# Swapping side chains on a nanobody against 4-oxalocrotonate tautomerase

The target is 4-oxalocrotonate tautomerase from Cyanophyceae, or possibly one domain of it. The site is a glutamate-rich helix, the loop that follows, and the start of another helical stretch.

Target sequence: MPLINIRTVKGLLDEDKKQELYQRITELMVEIEGGGDPDFKKYVWILLEEHDASDWSISGVTLTEQTVREIKGKLV

Starting nanobody: QVQLQESGGGLVQAGGSLRLSCAASGSVSSVNLRTWYRQAPGKQREWVATMTSGGTTNYASSVEGRFTLSRDNAKNTVYLQMNSLKPEDTAVYYCNLWQGSSDYWGQGTQVTVSS

Predicted complex (target, then binder):
């Protein structure tokens, strides 16, 4: 049973985007691991973990809310 | 809610072709998984073909090369082109739409292939 663990910064995904993410990842697992058979959906587990920007360090630099806003602005 | 209506079933001689349609109405999302199943009398339901939201198609080995899925997004309709039909393809064909954690089913359409 595949587990897809998604760890991301809080603020980039609203509820509609989360639901779309779950649907599309499940479809991908059905296609690739399940051979296209939708019965495979019942084996796909997804855990989404959102963390505040201040809990992230990239190259020793702590992310800020401004960093998140800049990323979101580029995702038009 | 979503409603599905299958059509295009019927009686055909072996080697013939049929095209099934599955029209979806109601609150249909652009992100959905479209699947055909079939069930012959006394047998378990069998997966036939699936189309992902992105348009990728997959087929059961028993129909690959003979059946082709396509879709018309403007009509929320998927089509199953069934060529080189065999008596073993005789079944009630059901379409399914999966979105938002819910499965929606049509009523089924009978396909009968005579030898």

Numbering runs sequentially along each chain, with no antibody scheme. All structures and binding changes here are computed rather than measured.

In the starting model, the binder's CDR1 loop lays Val31 against target Glu20, Gln23 and Arg24, and Leu33 against target Glu27 and Pro38. CDR2 meets the helix at target Glu27 and Glu31 and, with framework Trp47, covers the loop around target Gly36. From CDR3, Trp98 rests on target Gln23, Thr26 and Lys41, while Asp103 pairs with that lysine.

Mutant 1. On this prediction, p.Thr35Ile with p.Ser53Gly would make binding weaker than in the starting design. Binder Thr35 normally touches target Pro38, and binder Ser53 hydrogen-bonds to target Glu27 through both backbone and side chain. Glycine removes that hydroxyl and isoleucine adds bulk, but the mutant cannot be placed reliably, and either swap could be responsible. Both are dropped.

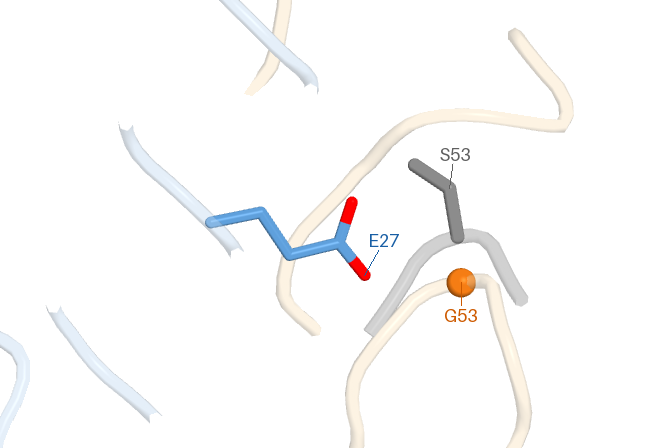
The p.Ser53Gly swap beside target Glu27, with the old side chain in gray, the new in orange and the target in blue. In every panel, a dashed line is a polar contact in that particular model; the text counts only contacts that most of the models share.

Mutant 2. Following p.Thr52Tyr, predicted binding to the target is enhanced. In CDR2, threonine only grazes target Glu27 and Glu31, whereas tyrosine lies against both and reaches Val30. The ring probably covers the valine and the nonpolar stems of the glutamates. Binder Thr56 also trades simple contact with target Glu31 for a hydrogen bond. This becomes the best design so far.

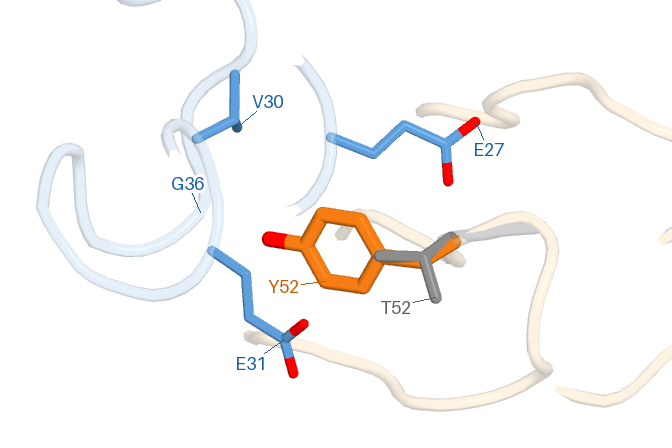
The p.Thr52Tyr swap with target Glu27, Val30, Glu31 and Gly36.

Mutant 3. With p.Gly100Lys, the modeled complex seems more tightly bound. This CDR3 position only brushes target Gln23 before and after, so the contacts do not explain the gain. A positive charge may suit the generally acidic site. The swap is kept.

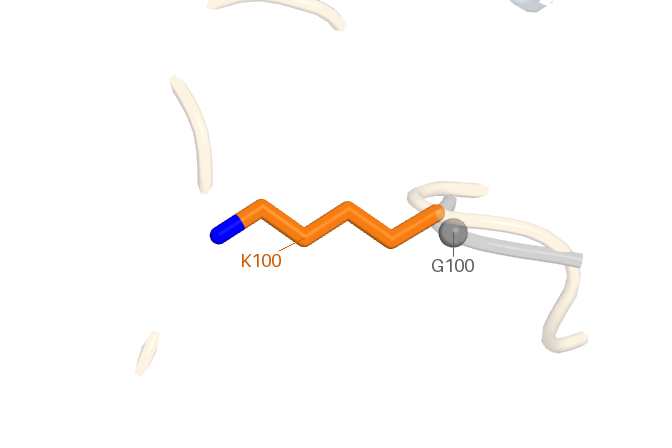
The p.Gly100Lys swap, with no target residue close enough to draw.

Mutant 4. What is modeled here is p.Asp103Trp, and it appears to impair binding severely. Aspartate in CDR3 forms a salt bridge with target Lys41, which a large neutral ring cannot reproduce. No dependable arrangement of the complex emerges, so the cost could lie in lost charge, added bulk or both. Aspartate stays.

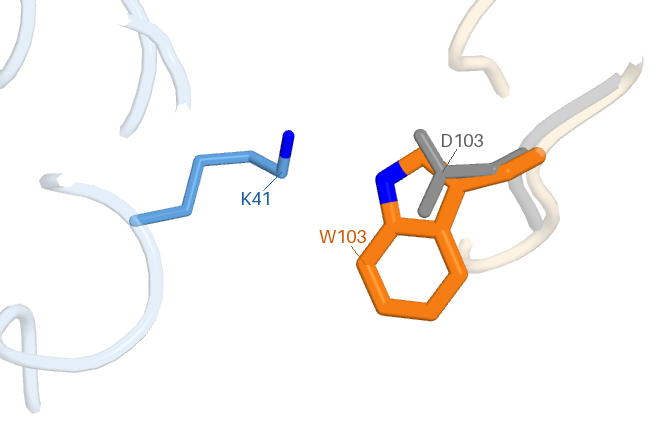
The p.Asp103Trp swap beside target Lys41.

Mutant 5. Against this target, the p.Leu33Asn variant is predicted to be a far worse binder than the best design so far. Leucine spans target Glu27 and Pro38, while asparagine keeps only Glu27. Binder Tyr37 picks up the proline, but binder Tyr52 loses target Val30. A polar amide seems a poor substitute for a greasy side chain here, and leucine stays.

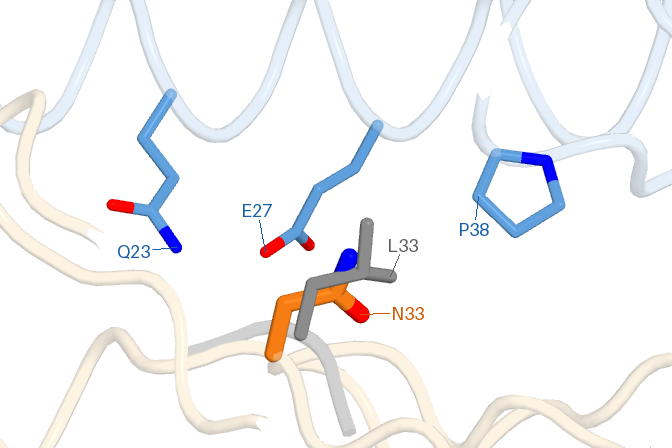
The p.Leu33Asn swap with target Gln23, Glu27 and Pro38.

Mutant 6. Pairing p.Val31Glu with p.Tyr52Leu greatly weakens predicted affinity. Where valine lay across target Glu20, Gln23 and Arg24, the new glutamate keeps Arg24 but sits near Glu20 and Glu27, which probably repel it. Leucine retains only target Glu31 from the tyrosine's footprint, and binder Thr56 loses its hydrogen bond. Both swaps look costly, and neither is kept.

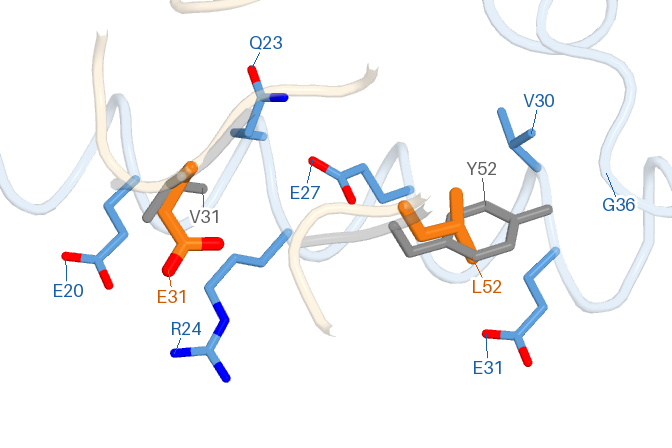
The p.Val31Glu and p.Tyr52Leu swaps with target residues including Glu20, Arg24, Glu27 and Glu31.

Mutant 7. On this prediction, p.Val31Ile with p.Tyr52Ser would make binding much weaker. Isoleucine, though only slightly larger than valine, finds no lasting contact with the helix. Serine touches target Glu27 and hydrogen-bonds to Glu31 but misses Val30. Binder Asn32 gains a hydrogen bond to target Glu27, while binder Thr56 and Trp98 lose theirs to target Glu31 and Gln23. The pair is discarded.

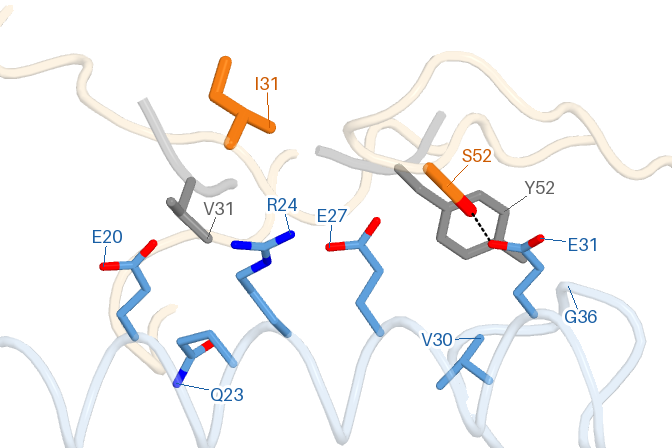
The p.Val31Ile and p.Tyr52Ser swaps with target residues including Gln23, Glu27, Val30 and Glu31.

Mutant 8. Following p.Tyr52Ser alone, computed binding is reduced. The ring's broad contact shrinks to a faint touch on target Glu27, and binder Thr56 rests against target Glu31 without its hydrogen bond. The drop is smaller than in mutant 7, suggesting that the isoleucine there adds harm of its own. Tyrosine stays.

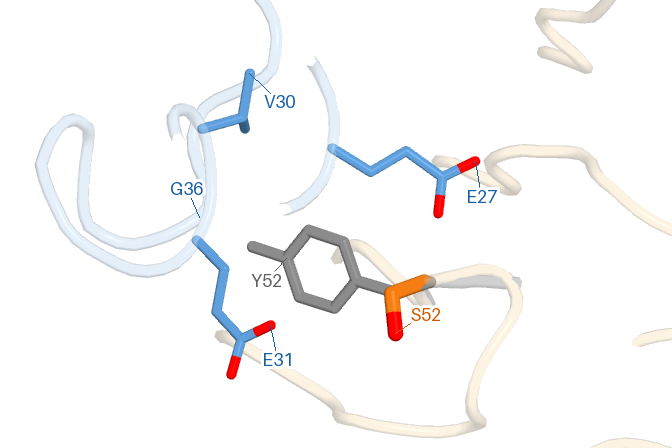
The p.Tyr52Ser swap with target Glu27, Val30, Glu31 and Gly36.

Mutant 9. With p.Thr56Met, the modeled complex seems about as tightly bound. This CDR2 position gives up its hydrogen bond to target Glu31, which methionine hardly reaches. The bond therefore seems to be worth little, and its loss probably does not explain mutant 8. With nothing gained, threonine stays.

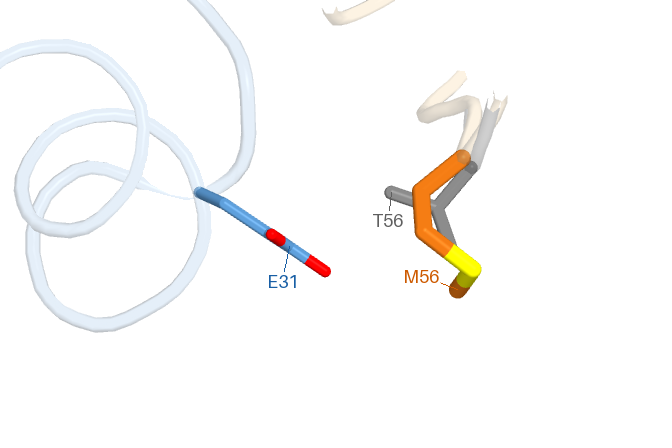
The p.Thr56Met swap beside target Glu31.

Mutant 10. What is modeled here is p.Val31Tyr with p.Leu33Met, and it appears to enhance binding. Tyrosine gives up valine's contact with target Gln23, keeps Glu20 and Arg24, and adds a hydrogen bond to Glu20. Methionine spans target Glu27 and Pro38 as leucine does, and binder Tyr37 in the framework joins in at the proline. The credit cannot be divided, and both swaps enter the best design so far.

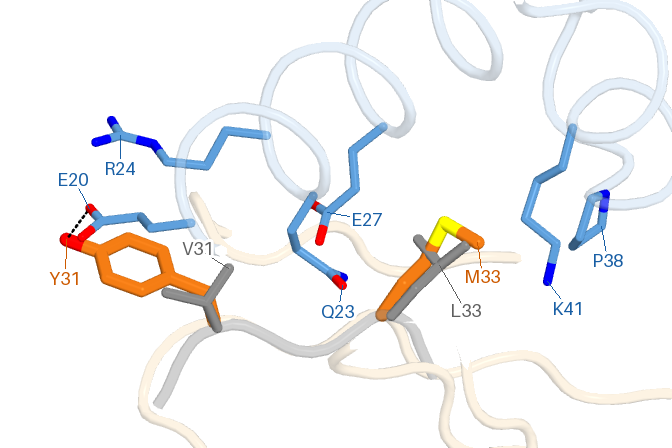
The p.Val31Tyr and p.Leu33Met swaps with target residues including Glu20, Arg24, Glu27 and Pro38.

Mutant 11. Against this target, the variant carrying p.Met33Val and p.Ser53Arg is predicted to bind far worse than the best design so far. Valine may be too short to bridge target Glu27 and Pro38, and arginine replaces a small hydroxyl bonded to Glu27 with a long charged chain. The model offers no trustworthy geometry to check either idea. Both swaps are dropped.

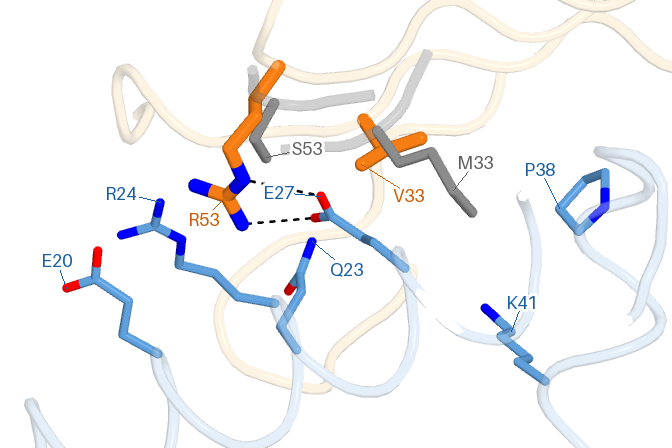
The p.Met33Val and p.Ser53Arg swaps with target residues including Arg24, Glu27 and Pro38.

Mutant 12. The p.Tyr31Lys swap weakens predicted affinity. Lysine still lies against target Glu20, but it loses the tyrosine's hydrogen bond and brings a positive charge close to target Arg24. This patch carries both charges, which may be why neither lysine here nor glutamate in mutant 6 looks comfortable. Tyrosine stays.

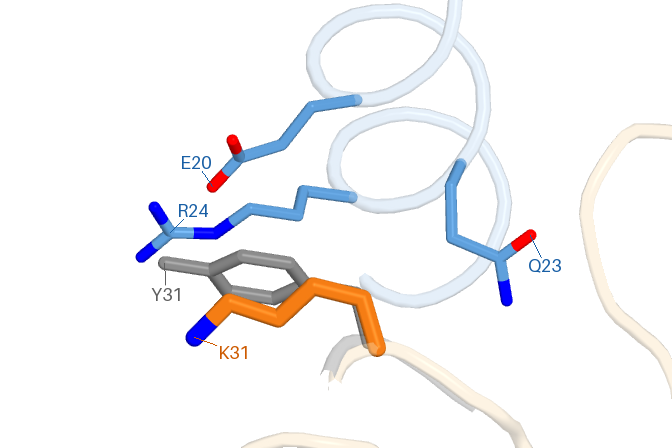
The p.Tyr31Lys swap with target Glu20, Gln23 and Arg24.

Mutant 13. On this prediction, p.Tyr31Phe would make binding essentially no different. Phenylalanine keeps the contacts with target Glu20 and Arg24 but has no hydroxyl for the hydrogen bond. The ring's cover of those side chains thus seems to matter more than the bond. The design keeps tyrosine.

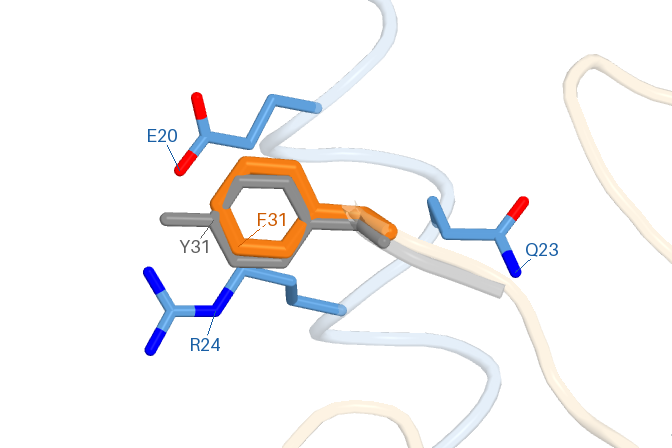
The p.Tyr31Phe swap with target Glu20, Gln23 and Arg24.

Mutant 14. Following p.Met33Tyr, computed binding is sharply reduced. Methionine fits against target Glu27 and Pro38, whereas the tyrosine mutant has no convincing placement. A rigid ring may be too bulky for a space that a flexible chain can follow. Methionine stays.

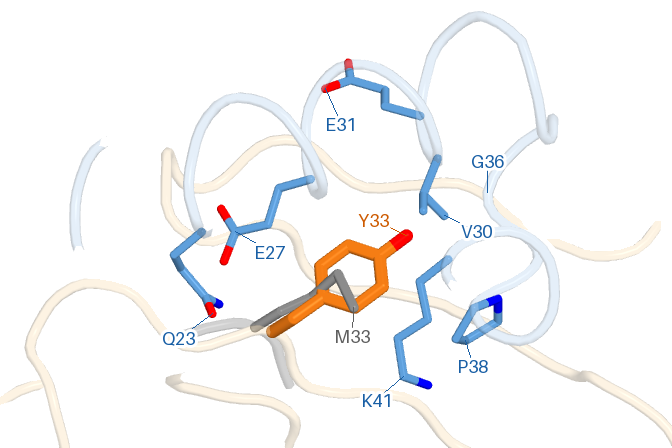
The p.Met33Tyr swap with target residues including Glu27, Val30, Pro38 and Lys41.

Mutant 15. With p.Ser53Tyr, the modeled complex seems more loosely bound. The backbone hydrogen bond to target Glu27 survives and the ring reaches target Arg24, but the side-chain bond to Glu27 disappears. The new contact apparently fails to repay the loss of a short, well-placed hydroxyl, so serine stays.

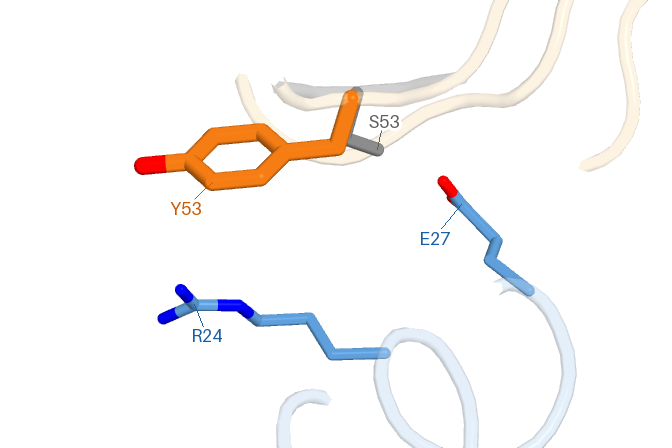
The p.Ser53Tyr swap with target Arg24 and Glu27.

Mutant 16. What is modeled here is p.Tyr52Ser again, now alongside binder Tyr31 and Met33, and it appears to impair binding. Serine once more only skims target Glu27. Binder Tyr37 leaves target Pro38, and binder Trp47 and Thr56 lose hydrogen bonds to the target's Gly36 backbone and Glu31, respectively. The revised CDR1 does not seem to make the ring dispensable, and it stays.

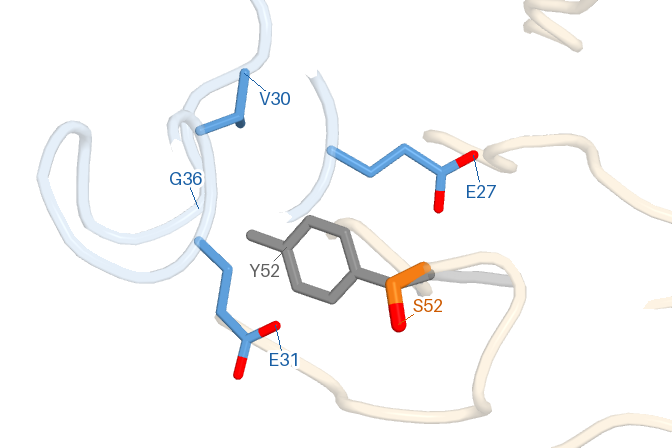
The p.Tyr52Ser swap with target Glu27, Val30, Glu31 and Gly36.

Mutant 17. Against this target, the p.Tyr52Glu variant is predicted to be a worse binder than the best design so far. Glutamate keeps contact with target Glu31 but loses Val30, and its charge near target Glu27 and Glu31 probably brings repulsion. Binder Tyr37, Trp47 and Thr56 suffer the same losses as in mutant 16, although binder Met33 now reaches target Lys41 and binder Thr50 touches target Pro38. The swap is dropped.

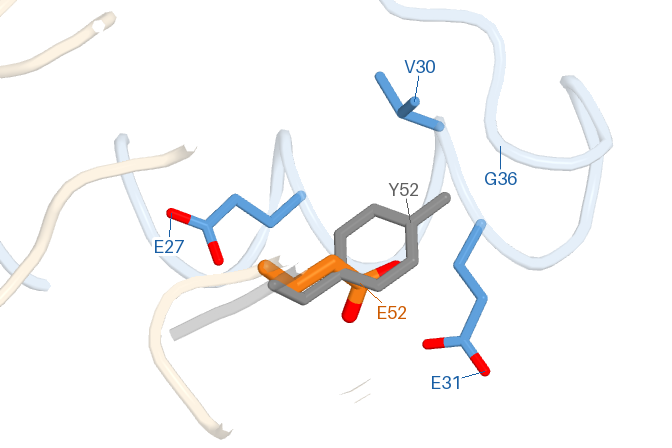
The p.Tyr52Glu swap with target Glu27, Val30, Glu31 and Gly36.

Mutant 18. The p.Met33His swap greatly weakens predicted affinity. In place of methionine's fit against target Glu27 and Pro38, the model finds no settled way to dock the binder. Histidine is both polar and ring-shaped, combining the suspected problems of asparagine and tyrosine here. Methionine stays.

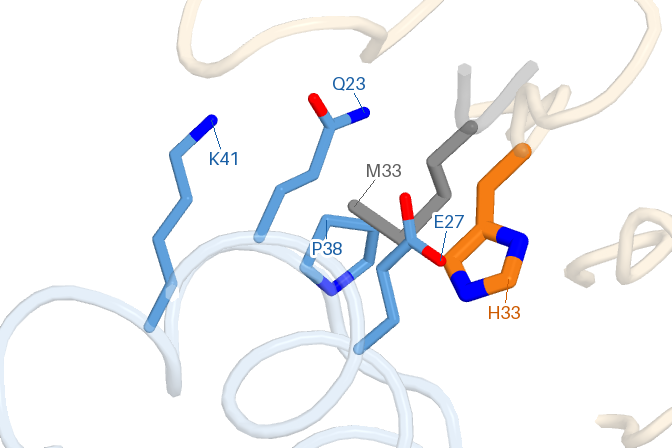
The p.Met33His swap with target Gln23, Glu27, Pro38 and Lys41.

The best design overall is mutant 10, which carries p.Val31Tyr, p.Leu33Met, p.Thr52Tyr and p.Gly100Lys. It is predicted to bind far better than the start, with moderate confidence in the modeled interface.

Final nanobody: QVQLQESGGGLVQAGGSLRLSCAASGSVSSYNMRTWYRQAPGKQREWVATMYSGGTTNYASSVEGRFTLSRDNAKNTVYLQMNSLKPEDTAVYYCNLWQKSSDYWGQGTQVTVSS

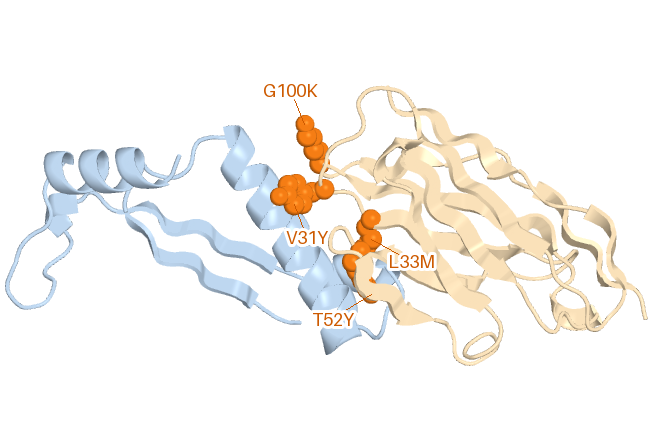
The whole final complex, with the target in pale blue, the binder in pale orange and the side chains that differ from the start as orange spheres.

So what does this target want? Despite its charged helix, the predictions favor covering it with uncharged side chains. At binder position 52 they favor tyrosine across target Glu27, Val30 and Glu31, ahead of threonine, serine or glutamate. At binder position 31, tyrosine and phenylalanine serve about equally over target Glu20 and Arg24. Binder position 33 appears especially selective, calling for methionine or leucine against target Glu27 and Pro38.

Among polar residues, the predictions favor keeping binder Ser53 bonded to target Glu27 and binder Asp103 paired with target Lys41, while binder position 56 tolerates methionine. They also favor binder Lys100, although its backbone hydrogen bond to target Gln23 in the final model does not explain why lysine helps. Binder Trp47 and Trp98 make broad contacts too, but no swap tests them.

The predictions argue against a charge at binder position 31 or 52 that lands beside a like charge, a ring or polar side chain at 33, and a bulky replacement for binder Ser53 or Asp103.